Q: On a helix of the target, a cytochrome b5 heme-binding domain protein, one glutamate starts out ringed by positive charges from an antibody Fv.

The target is: MADKLISAAEVAKHTTAESCWVTLYGKVYDITEFLPSHPGGSKIILQLAGADATEEYDPIHPPGTLEENLKPEALLGSIDPATVEEEAPQKEETKVQSSK

The starting antibody is: VH: QVQLVQSGAEVKKPGASVKVSCKASGYTAIFDFTSWVRQAPGQGIEWMGWIYLNIGATNYAQKVQGRVTMTTDRSTSTAYMDLRSLRSDDTAVYYCARRLSFLIRPSRRFKRVLVWGQGTTVTVSS VL: DVVMTQSPLSLPVTLGQPASISCRSSQSLRRYYGPARLNWFQQRPGQSPRRLIYKASYRASGVPDRFSGSGSGTDFTLKISRVEAEDVGFYYCMQDLYPPYTFGGGTKVEIK

In silico complex, binder last:
Amino acid sequence: MADKLISAAEVAKHTTAESCWVTLYGKVYDITEFLPSHPGGSKIILQLAGADATEEYDPIHPPGTLEENLKPEALLGSIDPATVEEEAPQKEETKVQSSK
Amino acid sequence: QVQLVQSGAEVKKPGASVKVSCKASGYTAIFDFTSWVRQAPGQGIEWMGWIYLNIGATNYAQKVQGRVTMTTDRSTSTAYMDLRSLRSDDTAVYYCARRLSFLIRPSRRFKRVLVWGQGTTVTVSS
Amino acid sequence: DVVMTQSPLSLPVTLGQPASISCRSSQSLRRYYGPARLNWFQQRPGQSPRRLIYKASYRASGVPDRFSGSGSGTDFTLKISRVEAEDVGFYYCMQDLYPPYTFGGGTKVEIK
Repeated sequence: MADKLISAAEVAKHTTAESCWVTLYGKVYDITEFLPSHPGGSKIILQLAGADATEEYDPIHPPGTLEENLKPEALLGSIDPATVEEEAPQKEETKVQSSK
Repeated sequence: QVQLVQSGAEVKKPGASVKVSCKASGYTAIFDFTSWVRQAPGQGIEWMGWIYLNIGATNYAQKVQGRVTMTTDRSTSTAYMDLRSLRSDDTAVYYCARRLSFLIRPSRRFKRVLVWGQGTTVTVSS
Repeated sequence: DVVMTQSPLSLPVTLGQPASISCRSSQSLRRYYGPARLNWFQQRPGQSPRRLIYKASYRASGVPDRFSGSGSGTDFTLKISRVEAEDVGFYYCMQDLYPPYTFGGGTKVEIK
């Protein structure tokens, strides 16, 4: 199970309180059952649901937080790096809000 | 593009306080993680702490713990660093560095940018 | 605190030639399965710092491809494949894994 590759598109389907996945440090977690127990509330996690949340997660959580708070079954596999879009030689990081 | 503008230079006496502002314009980021650093004349860069706007959480470097407060004003997109009980070794250029997270649709990806303010010179002299 | 040690402290370079800066951390900058949390900043004279490299080897937006980063764990290198006049200034490594976040002492790059 932990060695399964999961596409970014598949993770992106899981964006609700009823099915909430995040990618952290290259691993995909189903955190649906954990949401009600999150000390900072579920709303902030749901803003990141279906996405890689590593950068927003990392400053707040000391090492070992995942292991102490998530059941082993929450780990679904690894993100498939081929399905993660990286922009190279990277589009401007500051232009993301232009047209909507 | 995001631009950060910091408040102007300050000259203070030991024992006073200084409050440096860092205003962001041109953005509607979902997450805003602001760090404050300083650089004494002719020296390297020292991290002072961070404030995570969405959560209100802070983390201060031990060297300034108890003398620093970091806050935000969401209505103006402005971060503040208040340093109290100033000493001559607090003389430095103070920078805000803000990591802003934007949602890119439709892919549910986040774009993260790190922007630095222009710096604010604080001089503490008796 | 994580101590970041840079070398050299001063790096006189010839235009068009490669340059290399080392950074060593007092402990591993990797957590879990992710890349090392190591950044490289450039500070040109009179300017605020600018990030060149993050996660040890990823180039920040708008940074020329003559800049590259490498390393893992505790030993890291910033390389400039062909030095240009605009590359003059100070370069700092910085770890953002363990608060307090810490910078290396800096490397001054200048044209000889």

What surrounds that glutamate?

A: Target Glu55 forms salt bridges with heavy Arg99, light Arg37 and light Lys55. Nearby lie the target's acidic Glu56 and Asp58 and hydrophobic Ile44, Leu48, Pro59 and Ile60. All structures and binding effects here are computed predictions, not laboratory measurements. Numbering runs sequentially along each chain, and residues not marked heavy or light are the target's.

Q: The first step is heavy Ile30→Lys + heavy Phe110→Tyr + light Tyr58→Ala + light Ala60→Tyr. What happens?

A: Predicted binding is far weaker, with no reliable bound arrangement. Beforehand, heavy Phe110 rests on Leu48 and Ala51, heavy Ile30 grazes Gln47, and neither light position holds a contact. A hydroxyl may suit that hydrophobic spot poorly, but no mutation can be singled out.

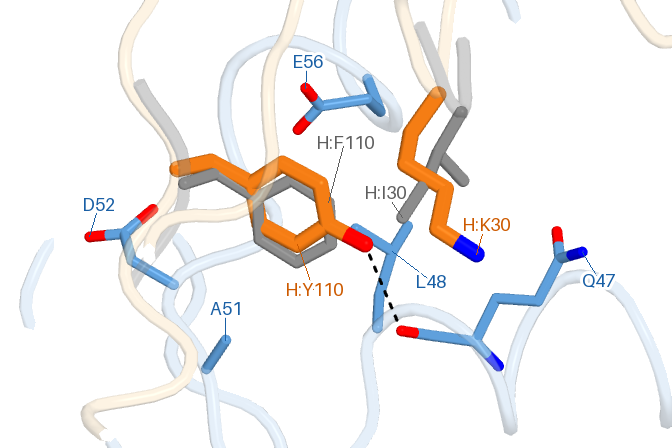
Heavy Phe110→Tyr and heavy Ile30→Lys near Gln47, Leu48 and Ala51, with old side chains gray, new ones orange and target residues blue. Here and below, any dashes link polar atoms that lie close in one sampled model; some don't hold up in repeat predictions, and the text doesn't count them.

Q: And heavy Arg99→Glu + heavy Val113→Thr?

A: The modelled interface deteriorates sharply, again without a trustworthy pose. Heavy Arg99 loses its place against Glu55, where a glutamate would plausibly be repelled. Heavy Val113 has no lasting contact to lose, though its mutation may also matter.

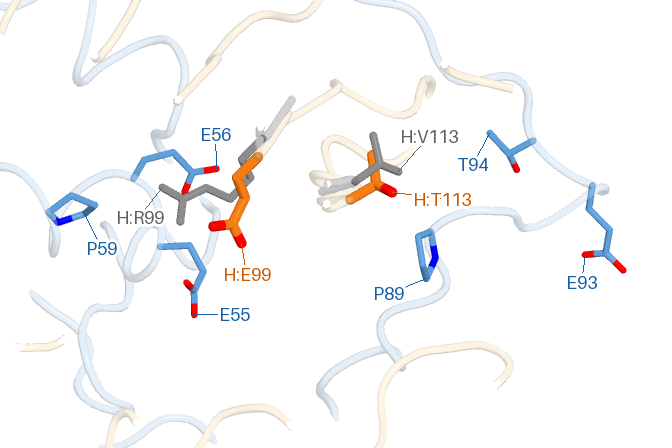
Heavy Arg99→Glu and heavy Val113→Thr, with Glu55 and Glu56.

Q: What about heavy Ile30→Val + heavy Tyr52→Phe?

A: This comes out ahead in the prediction and becomes the current lead. Heavy Tyr52 hydrogen-bonds to the Glu56 backbone and lies against Glu56 and Ile60; phenylalanine, in a shifted pose, lies against Ile44 and Ile60. Losing the hydroxyl may let the ring settle among hydrophobic neighbors. Heavy position 30 only brushes Gln47 either way.

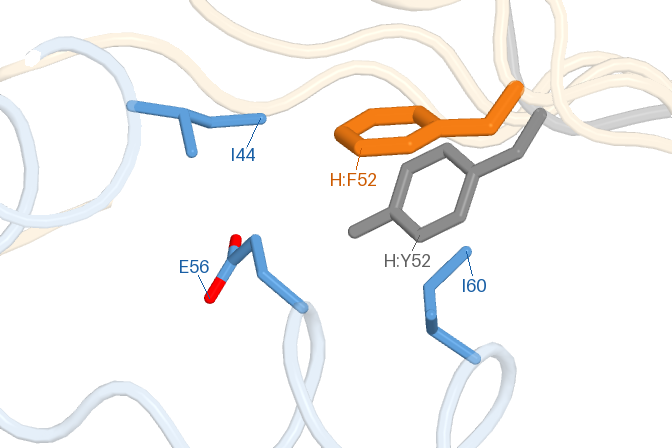
Heavy Tyr52→Phe beside Ile44, Glu56 and Ile60.

Q: How does light Arg30→Tyr + light Tyr58→Lys fare?

A: Predicted binding is essentially unchanged, so the lead stands. Light position 30 stays off the target. Light Tyr58's contact with Pro89 disappears, while light Tyr32 reaches Leu66, possibly compensating.

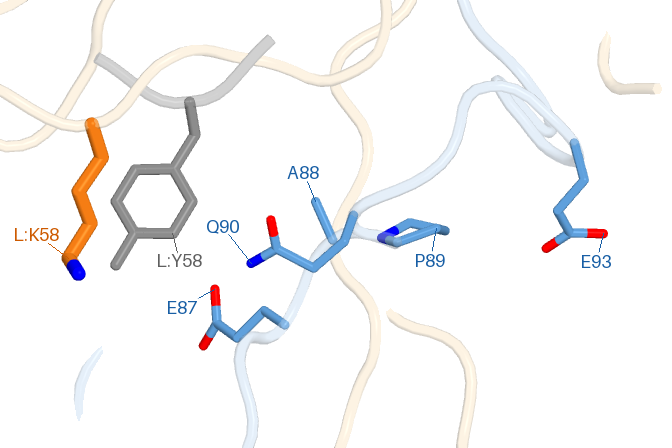
Light Tyr58→Lys near Glu87, Ala88 and Pro89.

Q: Next is heavy Phe33→Arg + light Tyr58→Asn.

A: The predicted effect is strongly negative. Heavy Phe33 covers Glu56, Pro59 and Ile60, whereas arginine keeps only Pro59; light Asn58 lets go of Pro89. The pose moves, and heavy Trp50 leaves Pro59. A long, charged side chain may fit badly on this hydrophobic patch.

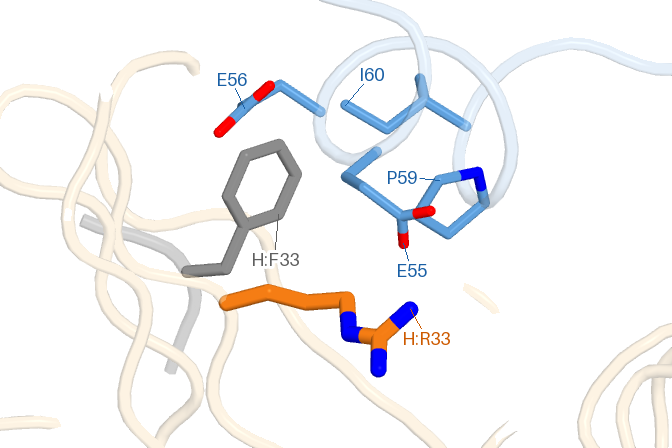
Heavy Phe33→Arg by Glu56, Pro59 and Ile60.

Q: What comes of heavy Arg99→Ser + light Lys55→Met + light Ser57→Thr + light Arg59→Tyr?

A: It is predicted to bind far more weakly. Heavy Arg99 and light Lys55 both give up their salt bridges to Glu55, and light positions 57 and 59 lose their hydrogen bonds to Gln90. Weakening two areas together probably explains the size of the drop.

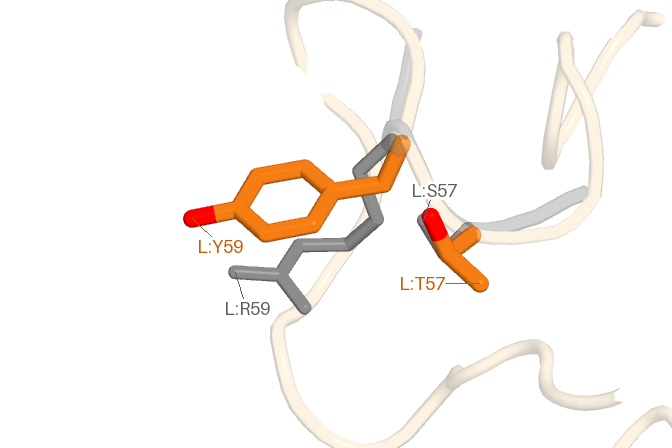
Light Ser57→Thr and light Arg59→Tyr, with the old binder overlaid on the new pose and no target residue near enough to draw.

Q: And heavy Ser101→Arg + light Tyr33→His?

A: That falls far behind in the prediction. Heavy Ser101 hydrogen-bonds to Glu56; arginine makes a salt bridge there and also reaches Leu48 and Asp52. But the pose shifts, loosening heavy Phe31 from Gln47 and heavy Arg108 from Ala12, so the extra bulk may disturb its neighbors. Light position 33 touches Lys27 in both versions.

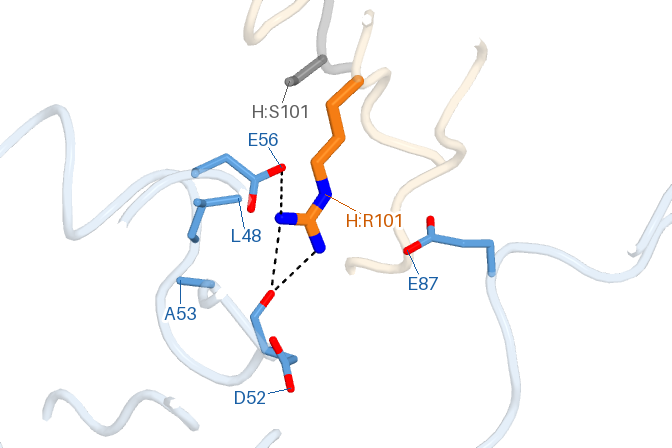
Heavy Ser101→Arg among Leu48, Asp52 and Glu56.

Q: What does heavy Phe31→Val + heavy Phe110→Leu do?

A: The modelled interface improves, and both mutations join the current lead. Heavy Val31 keeps Leu48 and Glu56 but releases Ile44 and Gln47, while heavy Leu110 retains Leu48 and Ala51. Heavy Asn54 now meets Ile44, and heavy Ser101 nestles against Glu56. Smaller hydrophobic side chains may allow a better seating around Leu48.

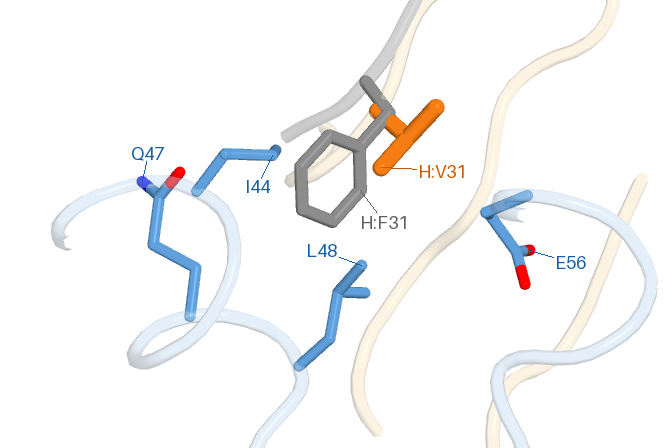
Heavy Phe31→Val with Ile44, Gln47, Leu48 and Glu56.

Q: Then heavy Phe33→Gln + heavy Asn54→Gln?

A: Predicted binding is stronger, making this the current lead. Heavy Gln33 only skims Pro59, giving up the ring's broader contact, and heavy Gln54 stays on Ile44. Heavy Trp50 and heavy Phe52 move onto Pro59, and heavy Val30 onto Gln47. Neutral glutamine may leave them room that the longer, charged arginine does not.

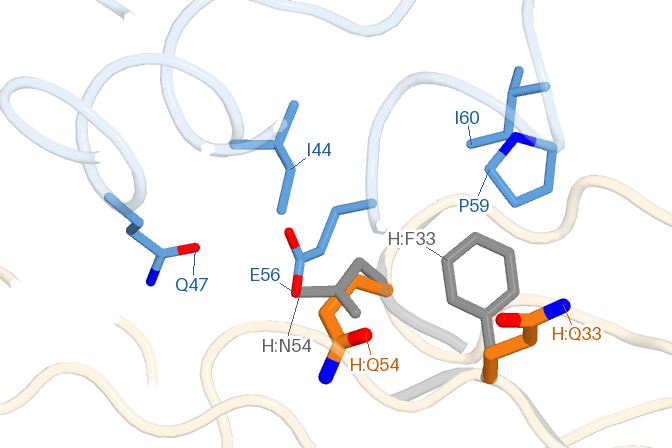
Heavy Phe33→Gln and heavy Asn54→Gln near Ile44, Pro59 and Ile60.

Q: How about heavy Arg109→Asn + light Tyr33→Pro?

A: The prediction hardly moves, and neither is kept. At heavy position 109, a hydrogen bond replaces the salt bridge to Glu85. Light Pro33 largely abandons the tyrosine's contacts with Tyr25 and Gly26, while light Tyr32 gains Thr54, perhaps offsetting the loss.

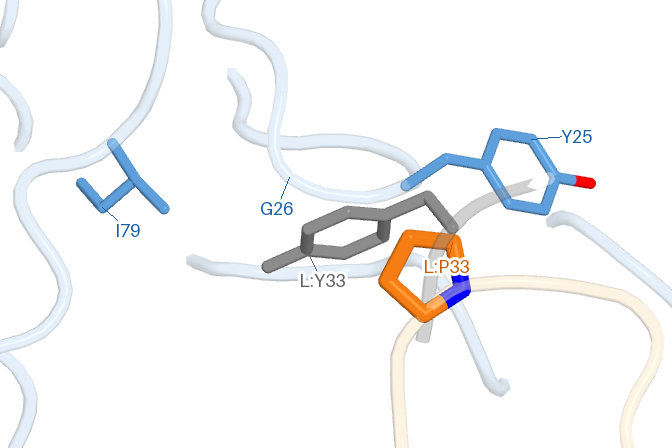
Light Tyr33→Pro beside Tyr25 and Gly26.

Q: What follows from heavy Gly26→Tyr + light Arg31→Tyr + light Tyr33→Asp + light Pro35→Lys?

A: The design is predicted to bind more tightly, and all four enter the current lead. Light Tyr31 lies against Asp58, trading the arginine's salt bridge for a hydrogen bond. Light Lys35 pairs with Glu86, which the proline does not reach. Light Asp33 leaves Tyr25 and Gly26, and heavy position 26 remains out of contact. The new charge pair may help, but the credit cannot be divided.

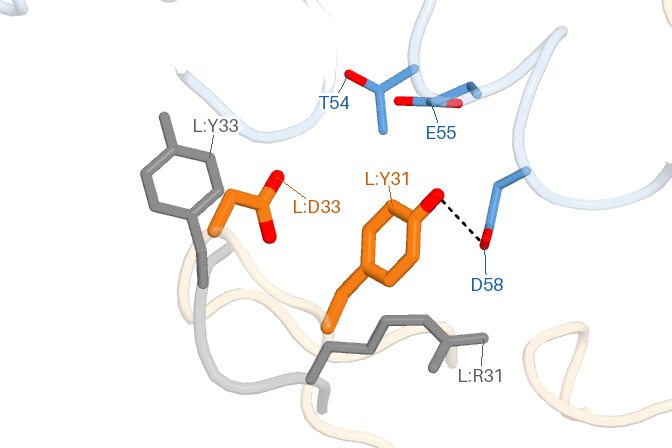
Light Arg31→Tyr and light Tyr33→Asp near Thr54, Glu55 and Asp58, with the old binder overlaid on the new pose.

Q: And heavy Lys111→Ile + light Arg37→Leu?

A: The predicted effect is neutral, so the lead stays. Heavy position 111 merely grazes Val96 before and after. Light Leu37 forfeits a salt bridge to Glu55, perhaps tolerably because heavy Arg99 and light Lys55 remain.

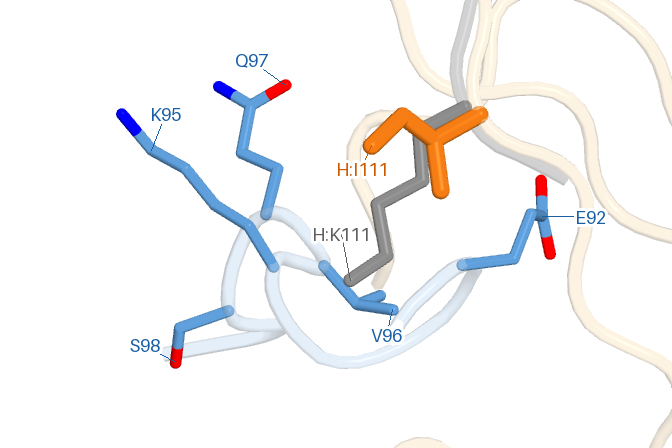
Heavy Lys111→Ile near Lys95 and Val96.

Q: What if the step is light Arg37→Leu + light Tyr58→Asn?

A: It comes out level in the prediction and is set aside. The same salt bridge goes, along with light Tyr58's packing against Glu87, Ala88 and Pro89. That tolerance suggests heavy Arg33 is the likelier cause of the earlier drop involving light Asn58, though the surrounding design differs.

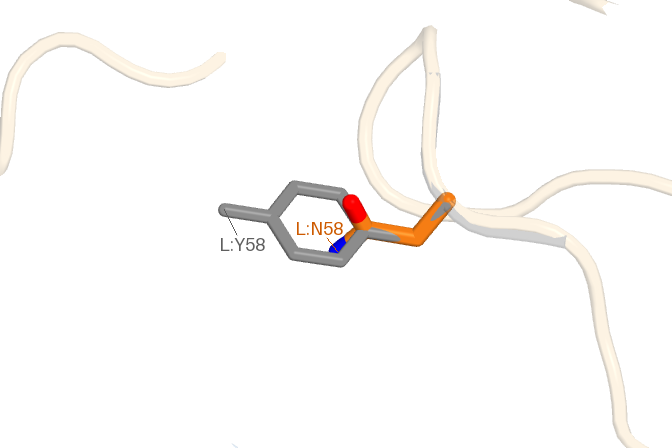
Light Tyr58→Asn, with the old binder overlaid on the new pose and no target residue within drawing range.

Q: How does light Ser57→Leu + light Ser61→Ile turn out?

A: Predicted binding stays about the same, leaving the lead in place. Light Leu57 adds contact with Pro89 and preserves the hydrogen bonds to Gln90, which use the antibody's backbone and so need no serine. Light Ile61 loses only a faint touch on Glu92.

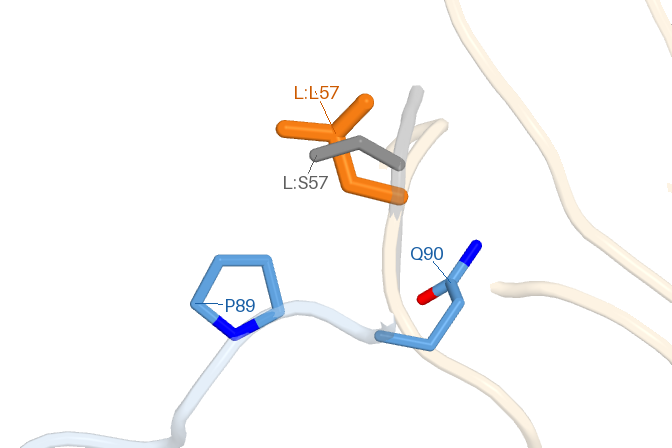
Light Ser57→Leu beside Pro89 and Gln90.

Q: And heavy Arg99→Leu + light Arg37→Glu?

A: The modelled interface holds steady, and the lead is retained. Both salt bridges to Glu55 vanish, while heavy Arg109 gains one to Glu87. So heavy Arg99 is dispensable here. The earlier losses may reflect placing a negative charge at that position, or removing light Lys55 as well, but the lead has also changed since.

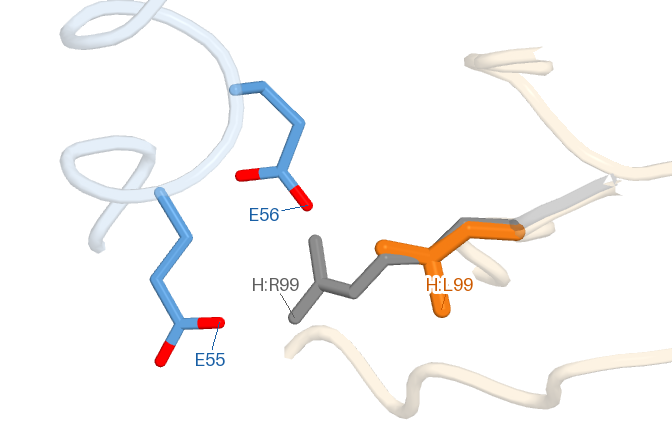
Heavy Arg99→Leu near Glu55 and Glu56.

Q: What about light Ser57→Gln + light Ala60→His?

A: There is no clear predicted change, and neither carries forward. Light Gln57 loses the backbone-to-backbone bond with Gln90 but still hydrogen-bonds to that residue through its own backbone. Light His60 drops a marginal contact with Glu92.

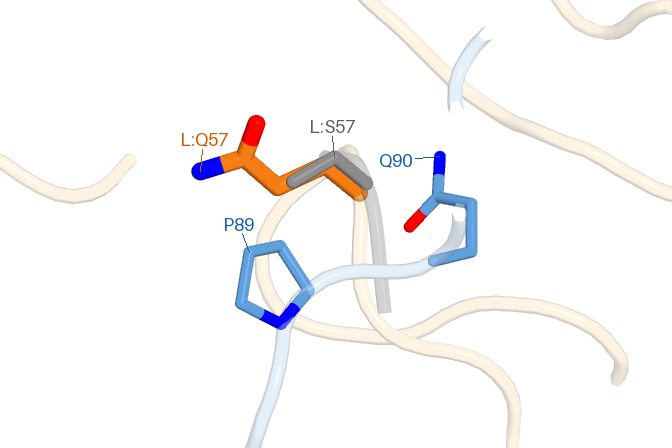
Light Ser57→Gln beside Pro89 and Gln90.

Q: And heavy Arg109→Lys + light Tyr32→Gly?

A: Predicted binding is weaker, so the lead stands. Heavy Lys109 swaps the Glu85 salt bridge for a hydrogen bond to its backbone. Light Gly32 surrenders the ring's packing on Tyr25 and Thr54, and the shifted pose pulls heavy Gln54 off Ile44 and heavy Ile55 off Ile60. Since asparagine is tolerated at heavy position 109, the missing ring is the likelier cause.

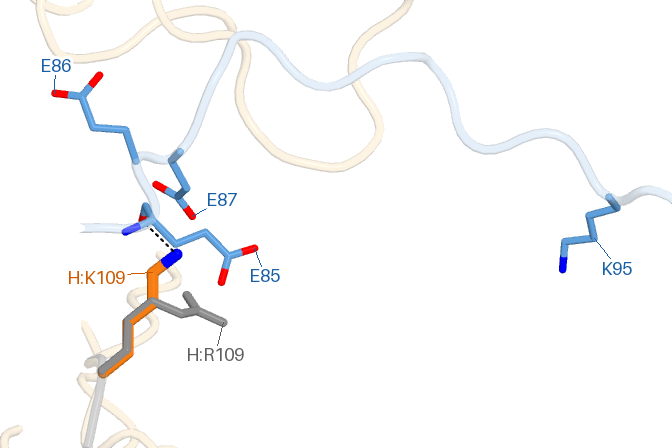
Heavy Arg109→Lys near Glu85, Glu86 and Glu87.

Q: Which design is best overall?

A: The lead completed by heavy Gly26→Tyr + light Arg31→Tyr + light Tyr33→Asp + light Pro35→Lys. It also carries heavy Val30, Val31, Gln33, Phe52, Gln54 and Leu110. Its predicted binding is far stronger than the start's, and its interface is confidently modelled.

Its sequence is: VH: QVQLVQSGAEVKKPGASVKVSCKASYYTAVVDQTSWVRQAPGQGIEWMGWIFLQIGATNYAQKVQGRVTMTTDRSTSTAYMDLRSLRSDDTAVYYCARRLSFLIRPSRRLKRVLVWGQGTTVTVSS VL: DVVMTQSPLSLPVTLGQPASISCRSSQSLRYYDGKARLNWFQQRPGQSPRRLIYKASYRASGVPDRFSGSGSGTDFTLKISRVEAEDVGFYYCMQDLYPPYTFGGGTKVEIK

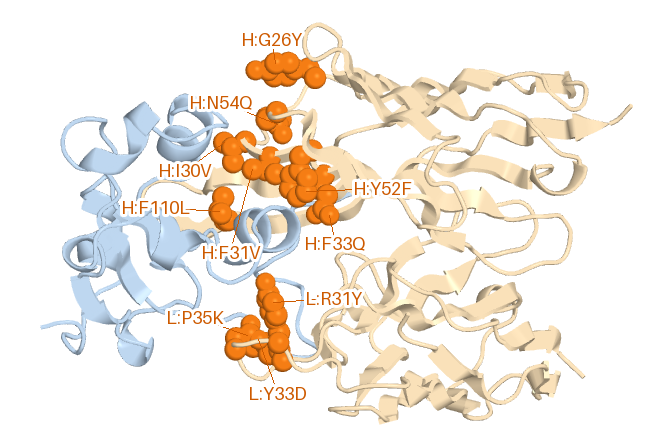
The final complex, with the target pale blue, the binder pale orange and side chains that differ from the start as orange spheres.

Q: What does this target want from a binder?

A: The predictions favor compact hydrophobic side chains at heavy 31 and 110 around Leu48, and heavy Trp50, Phe52 and Ile55 across Ile44, Pro59 and Ile60, with neutral glutamines at heavy 33 and 54. The acidic helix suits small, polar heavy Ser101 and positive heavy Arg112 at Glu56, plus some positive charge at Glu55, such as light Lys55, though not every salt bridge is needed. Light Tyr31 meets Asp58, the ring of light Tyr32 covers Tyr25 and Thr54, and light Lys35 and heavy Arg109 reach Glu86 and Glu85. Light positions 37, 57 and 58 tolerate variety.

The predictions argue against arginine at heavy 33 or 101, glutamate at heavy 99, glycine at light 32, and stripping contacts from Glu55 and Gln90 together. Because mutations come in groups, each of these preferences is an inference.